The target was a Pseudomonas immunity protein of the Rap1a/Tai family, or possibly one domain of it, and the binder was a nanobody of 115 residues. The site lay across helices and loops in the target's C-terminal half.

Target sequence: MKAGIAAVVALVTSLGGANALADGNELLKQCQAMITFIDSDGKEGGGYGPGYCMGVLSGVTSLRGITNPTFPREYQTCLPTPAPPNIQAARIAVKFMKAYPEKLNLDDGLLVLMALQKAFPCKK

Starting nanobody: QVQLQESGGGLVQAGGSLRLSCAVSGIIFPLAVLYWYRQAPGKQRELVAIITLFGRTQYADSAKGRFTISRDNTKNTVYLQMDNLKPEDTAVYYCNAFDPYDDYWGQGTQVTVSS

Predicted starting complex, target first:
Amino acid sequence: MKAGIAAVVALVTSLGGANALADGNELLKQCQAMITFIDSDGKEGGGYGPGYCMGVLSGVTSLRGITNPTFPREYQTCLPTPAPPNIQAARIAVKFMKAYPEKLNLDDGLLVLMALQKAFPCKK
Amino acid sequence: QVQLQESGGGLVQAGGSLRLSCAVSGIIFPLAVLYWYRQAPGKQRELVAIITLFGRTQYADSAKGRFTISRDNTKNTVYLQMDNLKPEDTAVYYCNAFDPYDDYWGQGTQVTVSS
């Protein structure tokens, strides 16, 4: 347990701690890791990212029964039938976040909500 | 059409206070995320504060403990209370509203803090 092992543990702990802040910077990083993992057939990416990305996406989509009735029609989401696969939702979220780099300090769930509102608006 | 109108800027001595206001029209204001940004001459625009539609606030490190963002959904207005102002706070301050369809910018208001 020399200085090299202590340095590795400290580095991993620092990255893990920073990654738990739940903003758009973290979500973008982790959803990109998920997309890379899927697109490389598991050869690259992965790790923490797929679980984190999927968790935020699933959480936001599962609350639509509450959020849709609360919002006016212009802000409601109308998912296609069948619902988009999780990888498609991840690509949508990444596209939205990349379009708004100055907004990445916003809560990750709010960015996902807005990405879905833009991608799947209800008909007027 | 969406309009953002900042007010409340001006010249103030170091240690003083200012309250910026931004009146917003043309969006569903209660459902927008509201921001204050600033840009000093020759520098990149930087975040100052965020207030979400749920009332959660976030501040840049330079603003924490001195600045307070708030919103009044009955007046469609977002505020930035700036206390203990320093010369390095001198900048043009921009109001910004963000919804699923775009982000919307005000024209900016000048804040100048003399030493």

Residues are numbered sequentially along each chain, without an antibody numbering scheme. On the target, helices contributed E74, Y75, F96, E102, K103, L110, L111, M114, Q117 and K118 to the site, while loops supplied F71, P72, Y100, N105, L106, D107 and P121. All the structures and binding effects described here are computed estimates that only experiments could confirm.

Each design was built on the best one so far, the incumbent, and compared with it. Substitutions always refer to the nanobody, and the starting sequence was the first incumbent.

The first design, D103E in CDR3, was predicted to weaken binding sharply. The aspartate had formed a salt bridge with target K103 and rested against target Y100, with the like charge of target E102 nearby. Glutamate keeps the charge but reaches one carbon farther, and the variant could not be placed on the target with confidence. The extra length may have spoiled the salt bridge or brought the acid too close to E102.

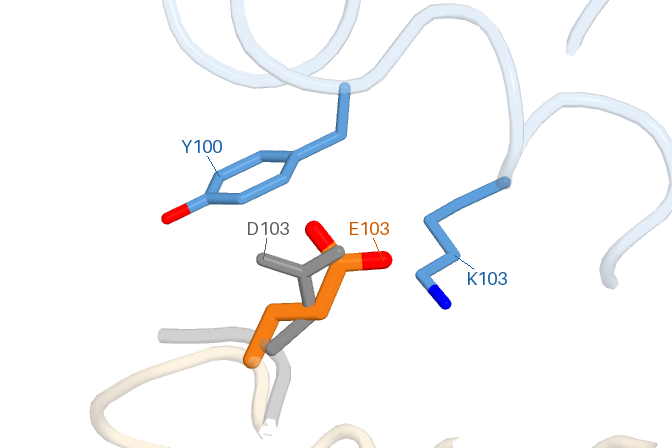
D103E laid onto the earlier pose, with the old side chain in gray, the new one in orange and target Y100 and K103 in blue. Here and below, any dashes link polar atoms that lie close in one sampled model; the description keeps to bonds found in a majority of the models.

With Y101A, also in CDR3, the modelled interaction got much weaker. The tyrosine had made a hydrogen bond to the backbone of target E74, which alanine's methyl group cannot do. No reliable pose emerged, suggesting that this bond, or the bulk of the ring, helped to seat the loop.

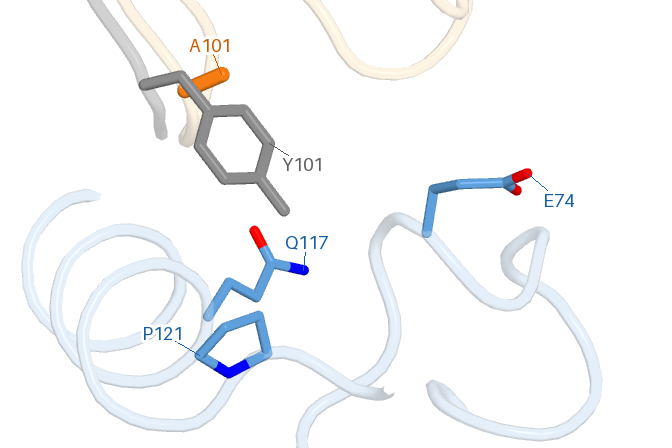
Y101A shown with target E74, Q117 and P121.

F98L was expected to reduce affinity greatly. This CDR3 phenylalanine sat in a largely hydrophobic pocket formed by target F96, Y100, K103, L106, L111 and M114. Leucine is hydrophobic too, but it is smaller and lacks a flat aromatic face. The model found no convincing arrangement for the complex, so greasiness alone was apparently not enough for this pocket.

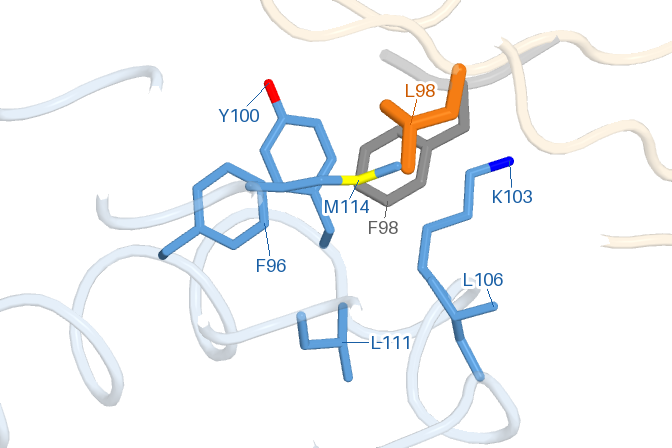
F98L superimposed on the earlier pose, among target F96, Y100, K103, L106, L111 and M114.

In CDR1, I28T was predicted to strengthen binding. Isoleucine had lain against target P72 and Y75. Threonine kept the contact with Y75 and, in place of the one with P72, formed a hydrogen bond to target E74. A small branched side chain with a hydroxyl plausibly suited a spot where an aromatic ring adjoins an acid. This design became the incumbent.

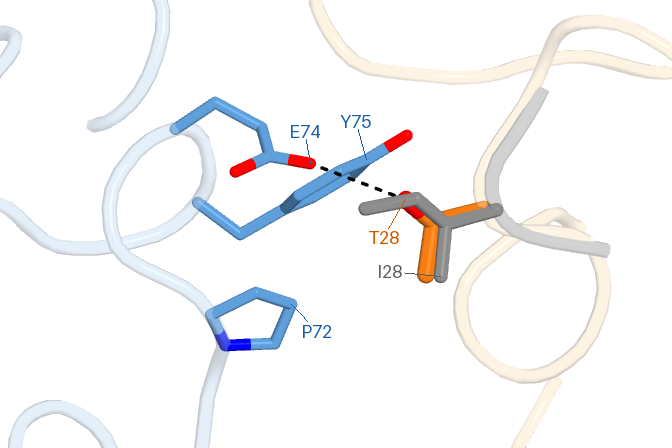
I28T beside target P72, E74 and Y75.

The modelled interaction got stronger with F54Y in CDR2. Phenylalanine had leaned on target L110, and tyrosine preserved that contact while its hydroxyl reached target D107 to make a hydrogen bond. The nanobody's T52 lost its own contact with L110, but the new polar link seems to have outweighed this. F54Y was carried forward alongside I28T.

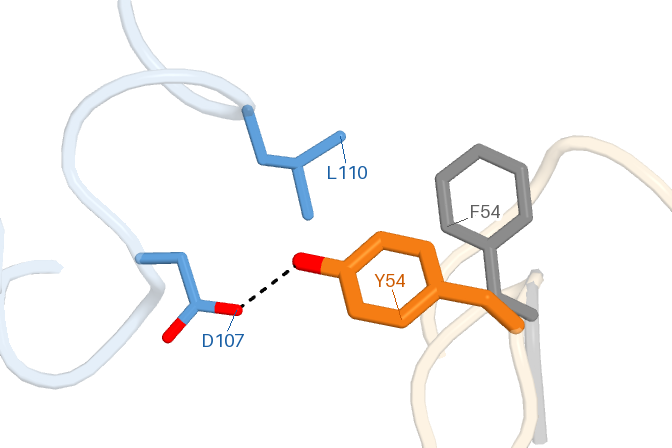
F54Y with target D107 and L110.

The next design combined T28F/L53I/Y54L/F98W and was expected to reduce affinity severely. It removed the hydroxyls that had bonded to target E74 and D107, changed the branching of a side chain touching target L110, and put a larger ring into the pocket around target F96 and M114. The resulting pose was too uncertain to interpret. Any of these changes could have hurt, and the loss could not be assigned to one of them.

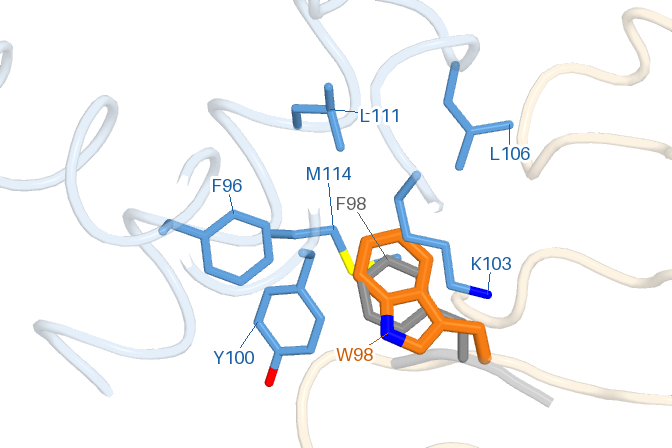
F98W, one substitution of the combination, with target F96, Y100, K103, L106, L111 and M114.

L31A in CDR1 was predicted to weaken binding by a wide margin. Leucine had spanned target F71, P72 and Y75, whereas alanine only grazed Y75. The contacts around it shifted too: the nanobody's F29 settled against target E74 and Y75, and the backbone of its P30 bonded to Y75. Meanwhile T28 lost Y75, and in CDR2, L53 lost target L110 and Y54 lost its bond to target D107. In this background, shortening the side chain appears to have disturbed the seating of both loops.

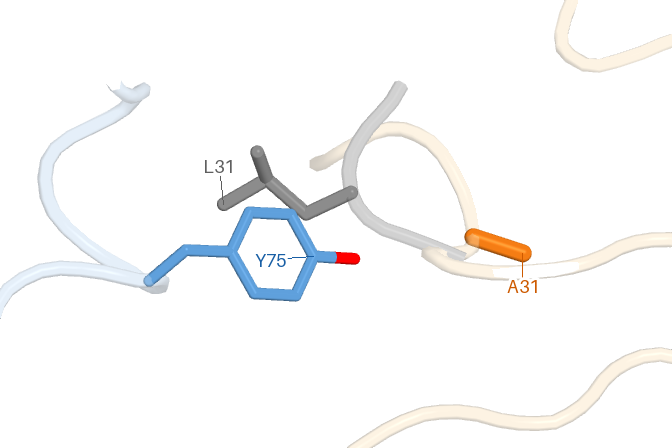
L31A near target Y75, with the old binder laid onto the new pose.

Back in CDR3, P100D made the modelled interaction far weaker. Proline had nestled against target Y75, M114 and Q117, and the aspartate variant yielded no trustworthy pose. Pressing a charge against an aromatic ring and a methionine is likely to be costly, and the loop also lost the backbone restraint that proline provides.

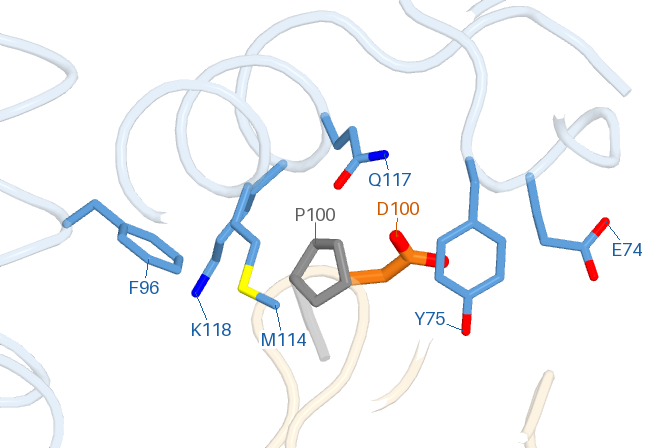
P100D placed on the earlier pose, with target Y75, M114 and Q117 among the surrounding residues.

R56S in CDR2 left the expected affinity essentially unchanged. Arginine had formed a salt bridge with target D107, while serine made no lasting contact with the target. The bridge apparently added little on balance, perhaps because exposed charges are well solvated by water and the nanobody's Y54 already offered D107 a partner. The incumbent kept its arginine.

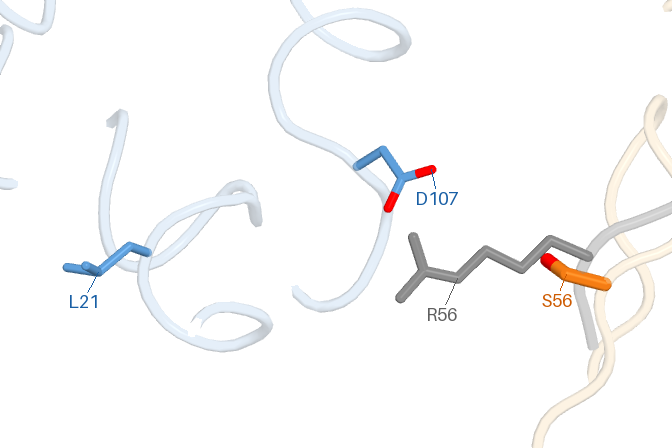
R56S shown with target L21 and D107.

P100L was predicted to weaken binding drastically. Leucine offered a nonpolar side chain to the patch of target Y75, M114 and Q117, yet the model could not settle on a binding arrangement. Since an uncharged replacement had fared as poorly as aspartate, proline's compact shape or its hold on the backbone probably mattered in addition to its nonpolar surface.

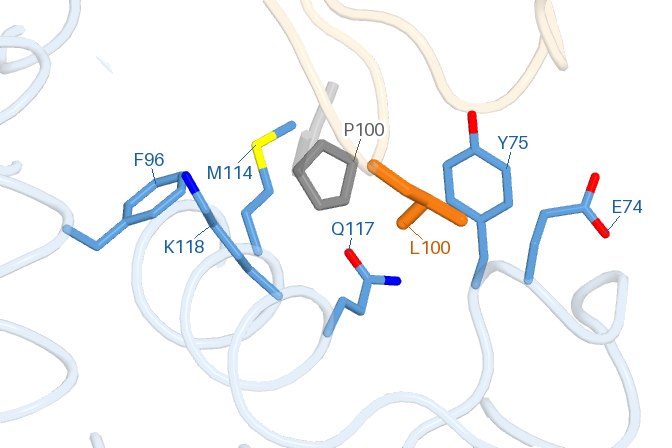
P100L overlaid on the earlier pose, near target Y75, M114 and Q117.

For F98Y, the modelled interaction got dramatically weaker. The substitution added only a hydroxyl to the ring enclosed by target F96, Y100, K103, L106 and M114, but no dependable pose remained. The pocket may have had neither room nor a bonding partner for that group. Together with F98L, this pointed to a close fit around phenylalanine, and it showed how the same swap that helped at position 54 could be costly elsewhere.

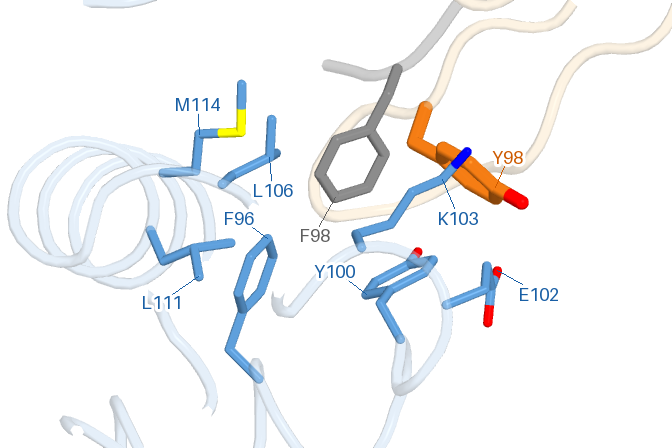
F98Y laid onto the earlier pose, with surrounding target residues including F96, Y100, K103, L106 and M114.

P100I was expected to reduce affinity, though less severely than the other replacements of this proline. Isoleucine touched the same target residues, Y75, M114 and Q117, but the nanobody's neighboring D99 lost its hydrogen bond to Y75. Isoleucine's branching near the backbone restricts its conformations, so it may have mimicked proline better than leucine or aspartate did, while still shifting the loop.

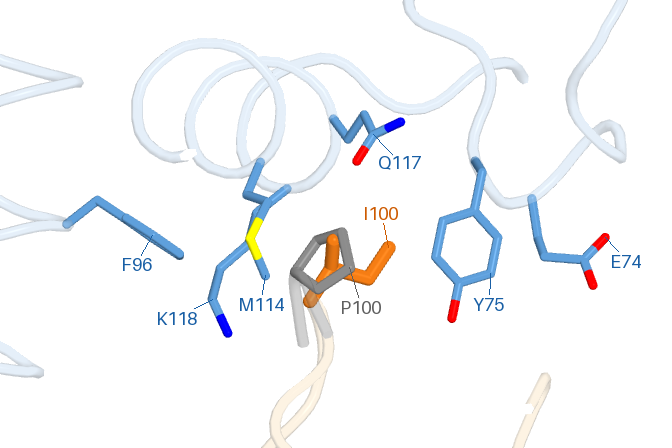
P100I with nearby target residues including Y75, M114 and Q117.

Next door, D99F was predicted to weaken binding substantially. The aspartate's hydrogen bond to target Y75 gave way to a phenyl ring lying against target E74 and Y75. New contacts appeared elsewhere, including bonds from the backbone of L31 to target Y75 and from the backbone of Y101 to target Y100. However, T28 came away from Y75, and the nanobody's Y35 and N96 both lost target K103. The bulky ring seems to have rearranged the interface, trading established interactions for less useful ones.

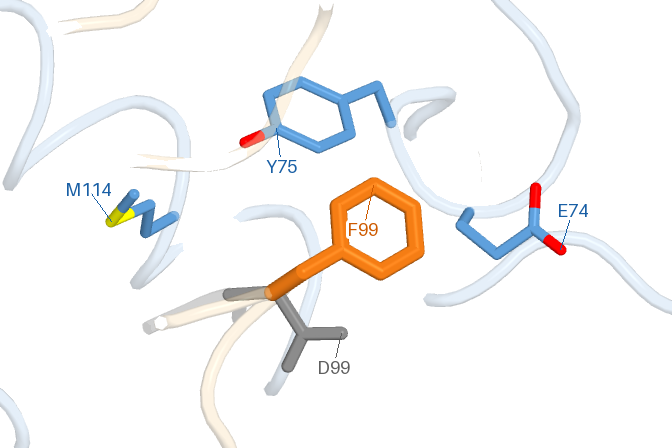
D99F alongside target E74, Y75 and M114.

The modelled interaction got weaker with Y54I in CDR2. Tyrosine had bonded to target D107 and touched target L110, while isoleucine maintained neither contact. Both aromatic residues tried here had reached L110, which suggested that the ring supplied the reach and the hydroxyl added a further benefit.

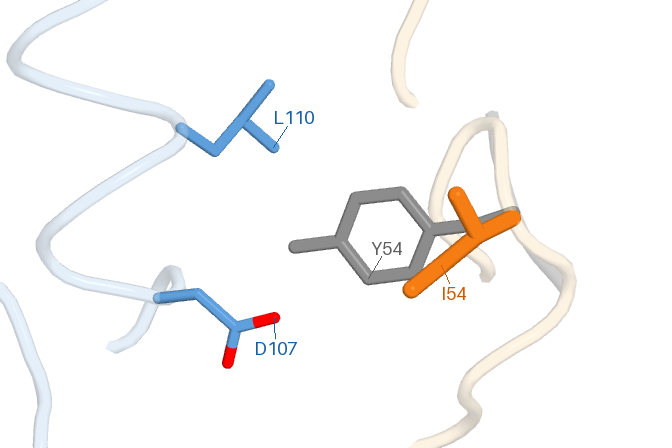
Y54I shown with target D107 and L110.

D102G in CDR3 was expected to enhance affinity. Aspartate had only brushed target Y100, and the same was true of glycine, so direct contacts did not explain the gain. The visible change was in the nanobody's adjacent Y101, which gained a hydrogen bond to the backbone of target Q117. Glycine may have let the loop relax into a better shape, although removing a negative charge could also have helped. This design became the incumbent, retaining I28T and F54Y.

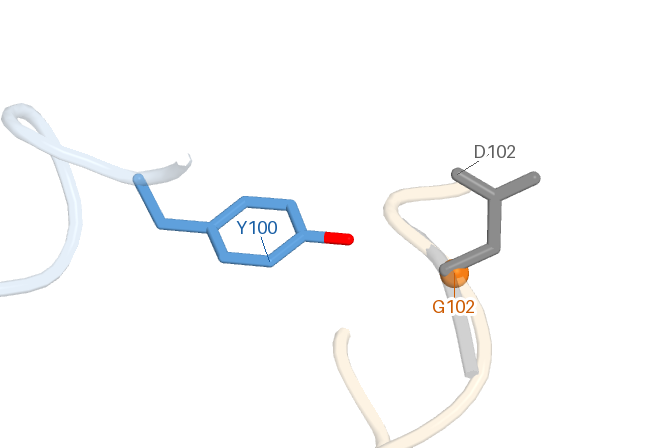
D102G near target Y100.

T57I in CDR2 made no appreciable difference to predicted binding. Neither threonine nor isoleucine engaged the target consistently, so the change from polar to hydrophobic had little to act on. The incumbent stayed as it was.

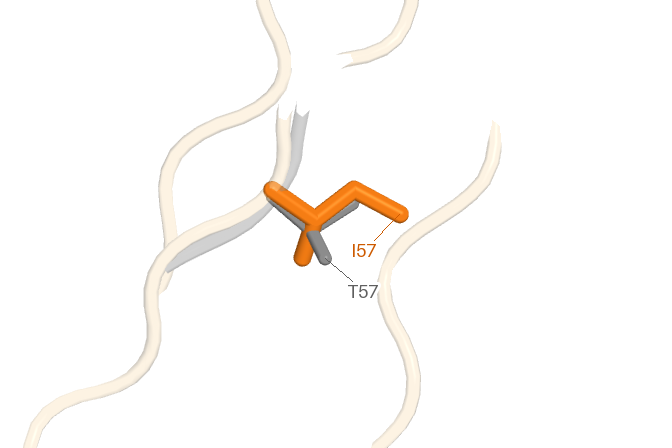
T57I, with no target residue close enough to be drawn.

Y101N in CDR3 was predicted to weaken binding. By now the tyrosine bonded to the backbones of target E74 and Q117, whereas asparagine made only glancing contact with target K118. The nanobody's T28 and D99 gained contacts with target Y75, but its Q58 lost a bond to the backbone of target N105. Asparagine can form hydrogen bonds but is probably too short to stand in for tyrosine here, an explanation that also fits the loss with alanine.

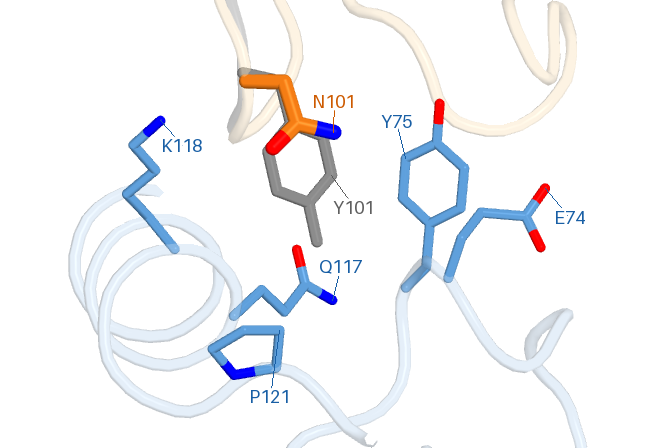
Y101N with target E74, Y75, Q117, K118 and P121.

Another design combined P30S/L31A/T57I/Q58K across CDR1 and CDR2, and it was expected to enhance affinity. Positions 30 and 57 had no persistent target contact before or after. Alanine at 31 gave up target P72 but kept F71 and Y75, and lysine at 58 preserved glutamine's hydrogen bond to the backbone of target N105. Elsewhere, the nanobody's T52 regained target L110, L53 reached target F71, and D99 lay against target Y75.

L31A alone had been very costly in an earlier background, and T57I alone had been neutral. Replacing the adjacent proline may have let CDR1 accommodate the alanine, but D102G was now present too, and no single substitution could be credited with the gain. All four were carried forward.

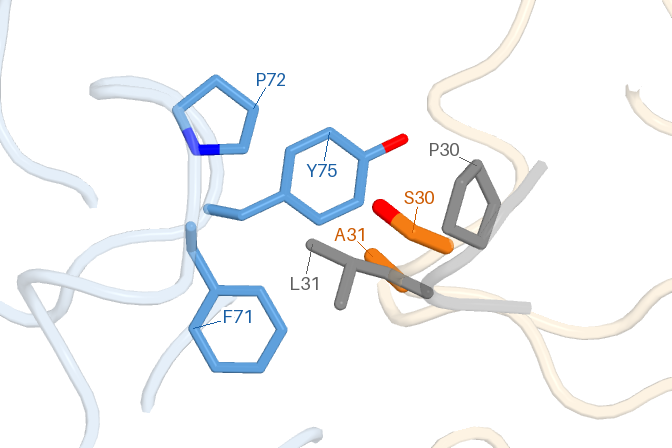
L31A and P30S with target F71, P72 and Y75.

That design was the best overall. It carried I28T/P30S/L31A/F54Y/T57I/Q58K/D102G, had a confidently modelled interface, and was predicted to bind far more strongly than the starting nanobody. Some contacts gained along the way did not persist: T28 now rested on target P72 and Y75 without its bond to E74, and Y101 bonded to the backbone of target E74 but no longer to that of Q117.

Final nanobody: QVQLQESGGGLVQAGGSLRLSCAVSGITFSAAVLYWYRQAPGKQRELVAIITLYGRIKYADSAKGRFTISRDNTKNTVYLQMDNLKPEDTAVYYCNAFDPYGDYWGQGTQVTVSS

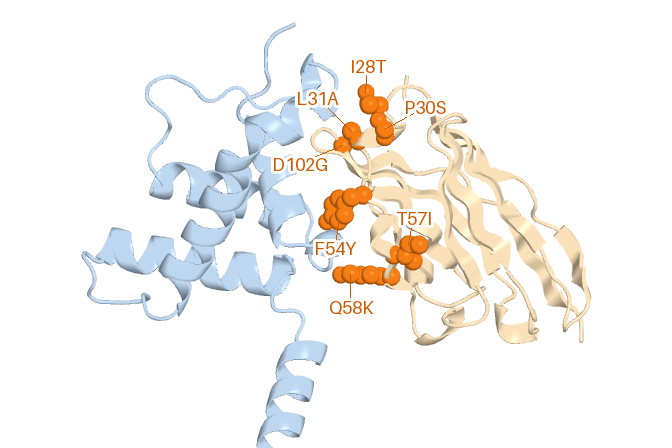
The whole final complex, with the target in pale blue, the nanobody in pale orange and the side chains that differ from the start as orange spheres.

For this target, the predictions favored a closely fitted CDR3. That meant phenylalanine at 98 in the pocket of target F96, Y100, K103, L106 and M114, aspartate at 99 to bond with target Y75, and proline at 100 against target Y75, M114 and Q117. It also meant tyrosine at 101 to reach the backbone of target E74, and aspartate at 103 to pair with target K103. Between those two, glycine was preferred to aspartate at 102.

Around that core, the models favored a small hydroxyl-bearing threonine at 28 beside target Y75, and tyrosine at 54 to cover target L110 while bonding to D107. Position 57 and the salt bridge from 56 appeared more forgiving, while alanine at 31 was favored only in the company of other changes. The predictions argued against resizing the ring at 98 or adding a hydroxyl to it, putting bulk at 99, replacing the proline at 100, shortening the tyrosines at 54 and 101, and lengthening the acid at 103.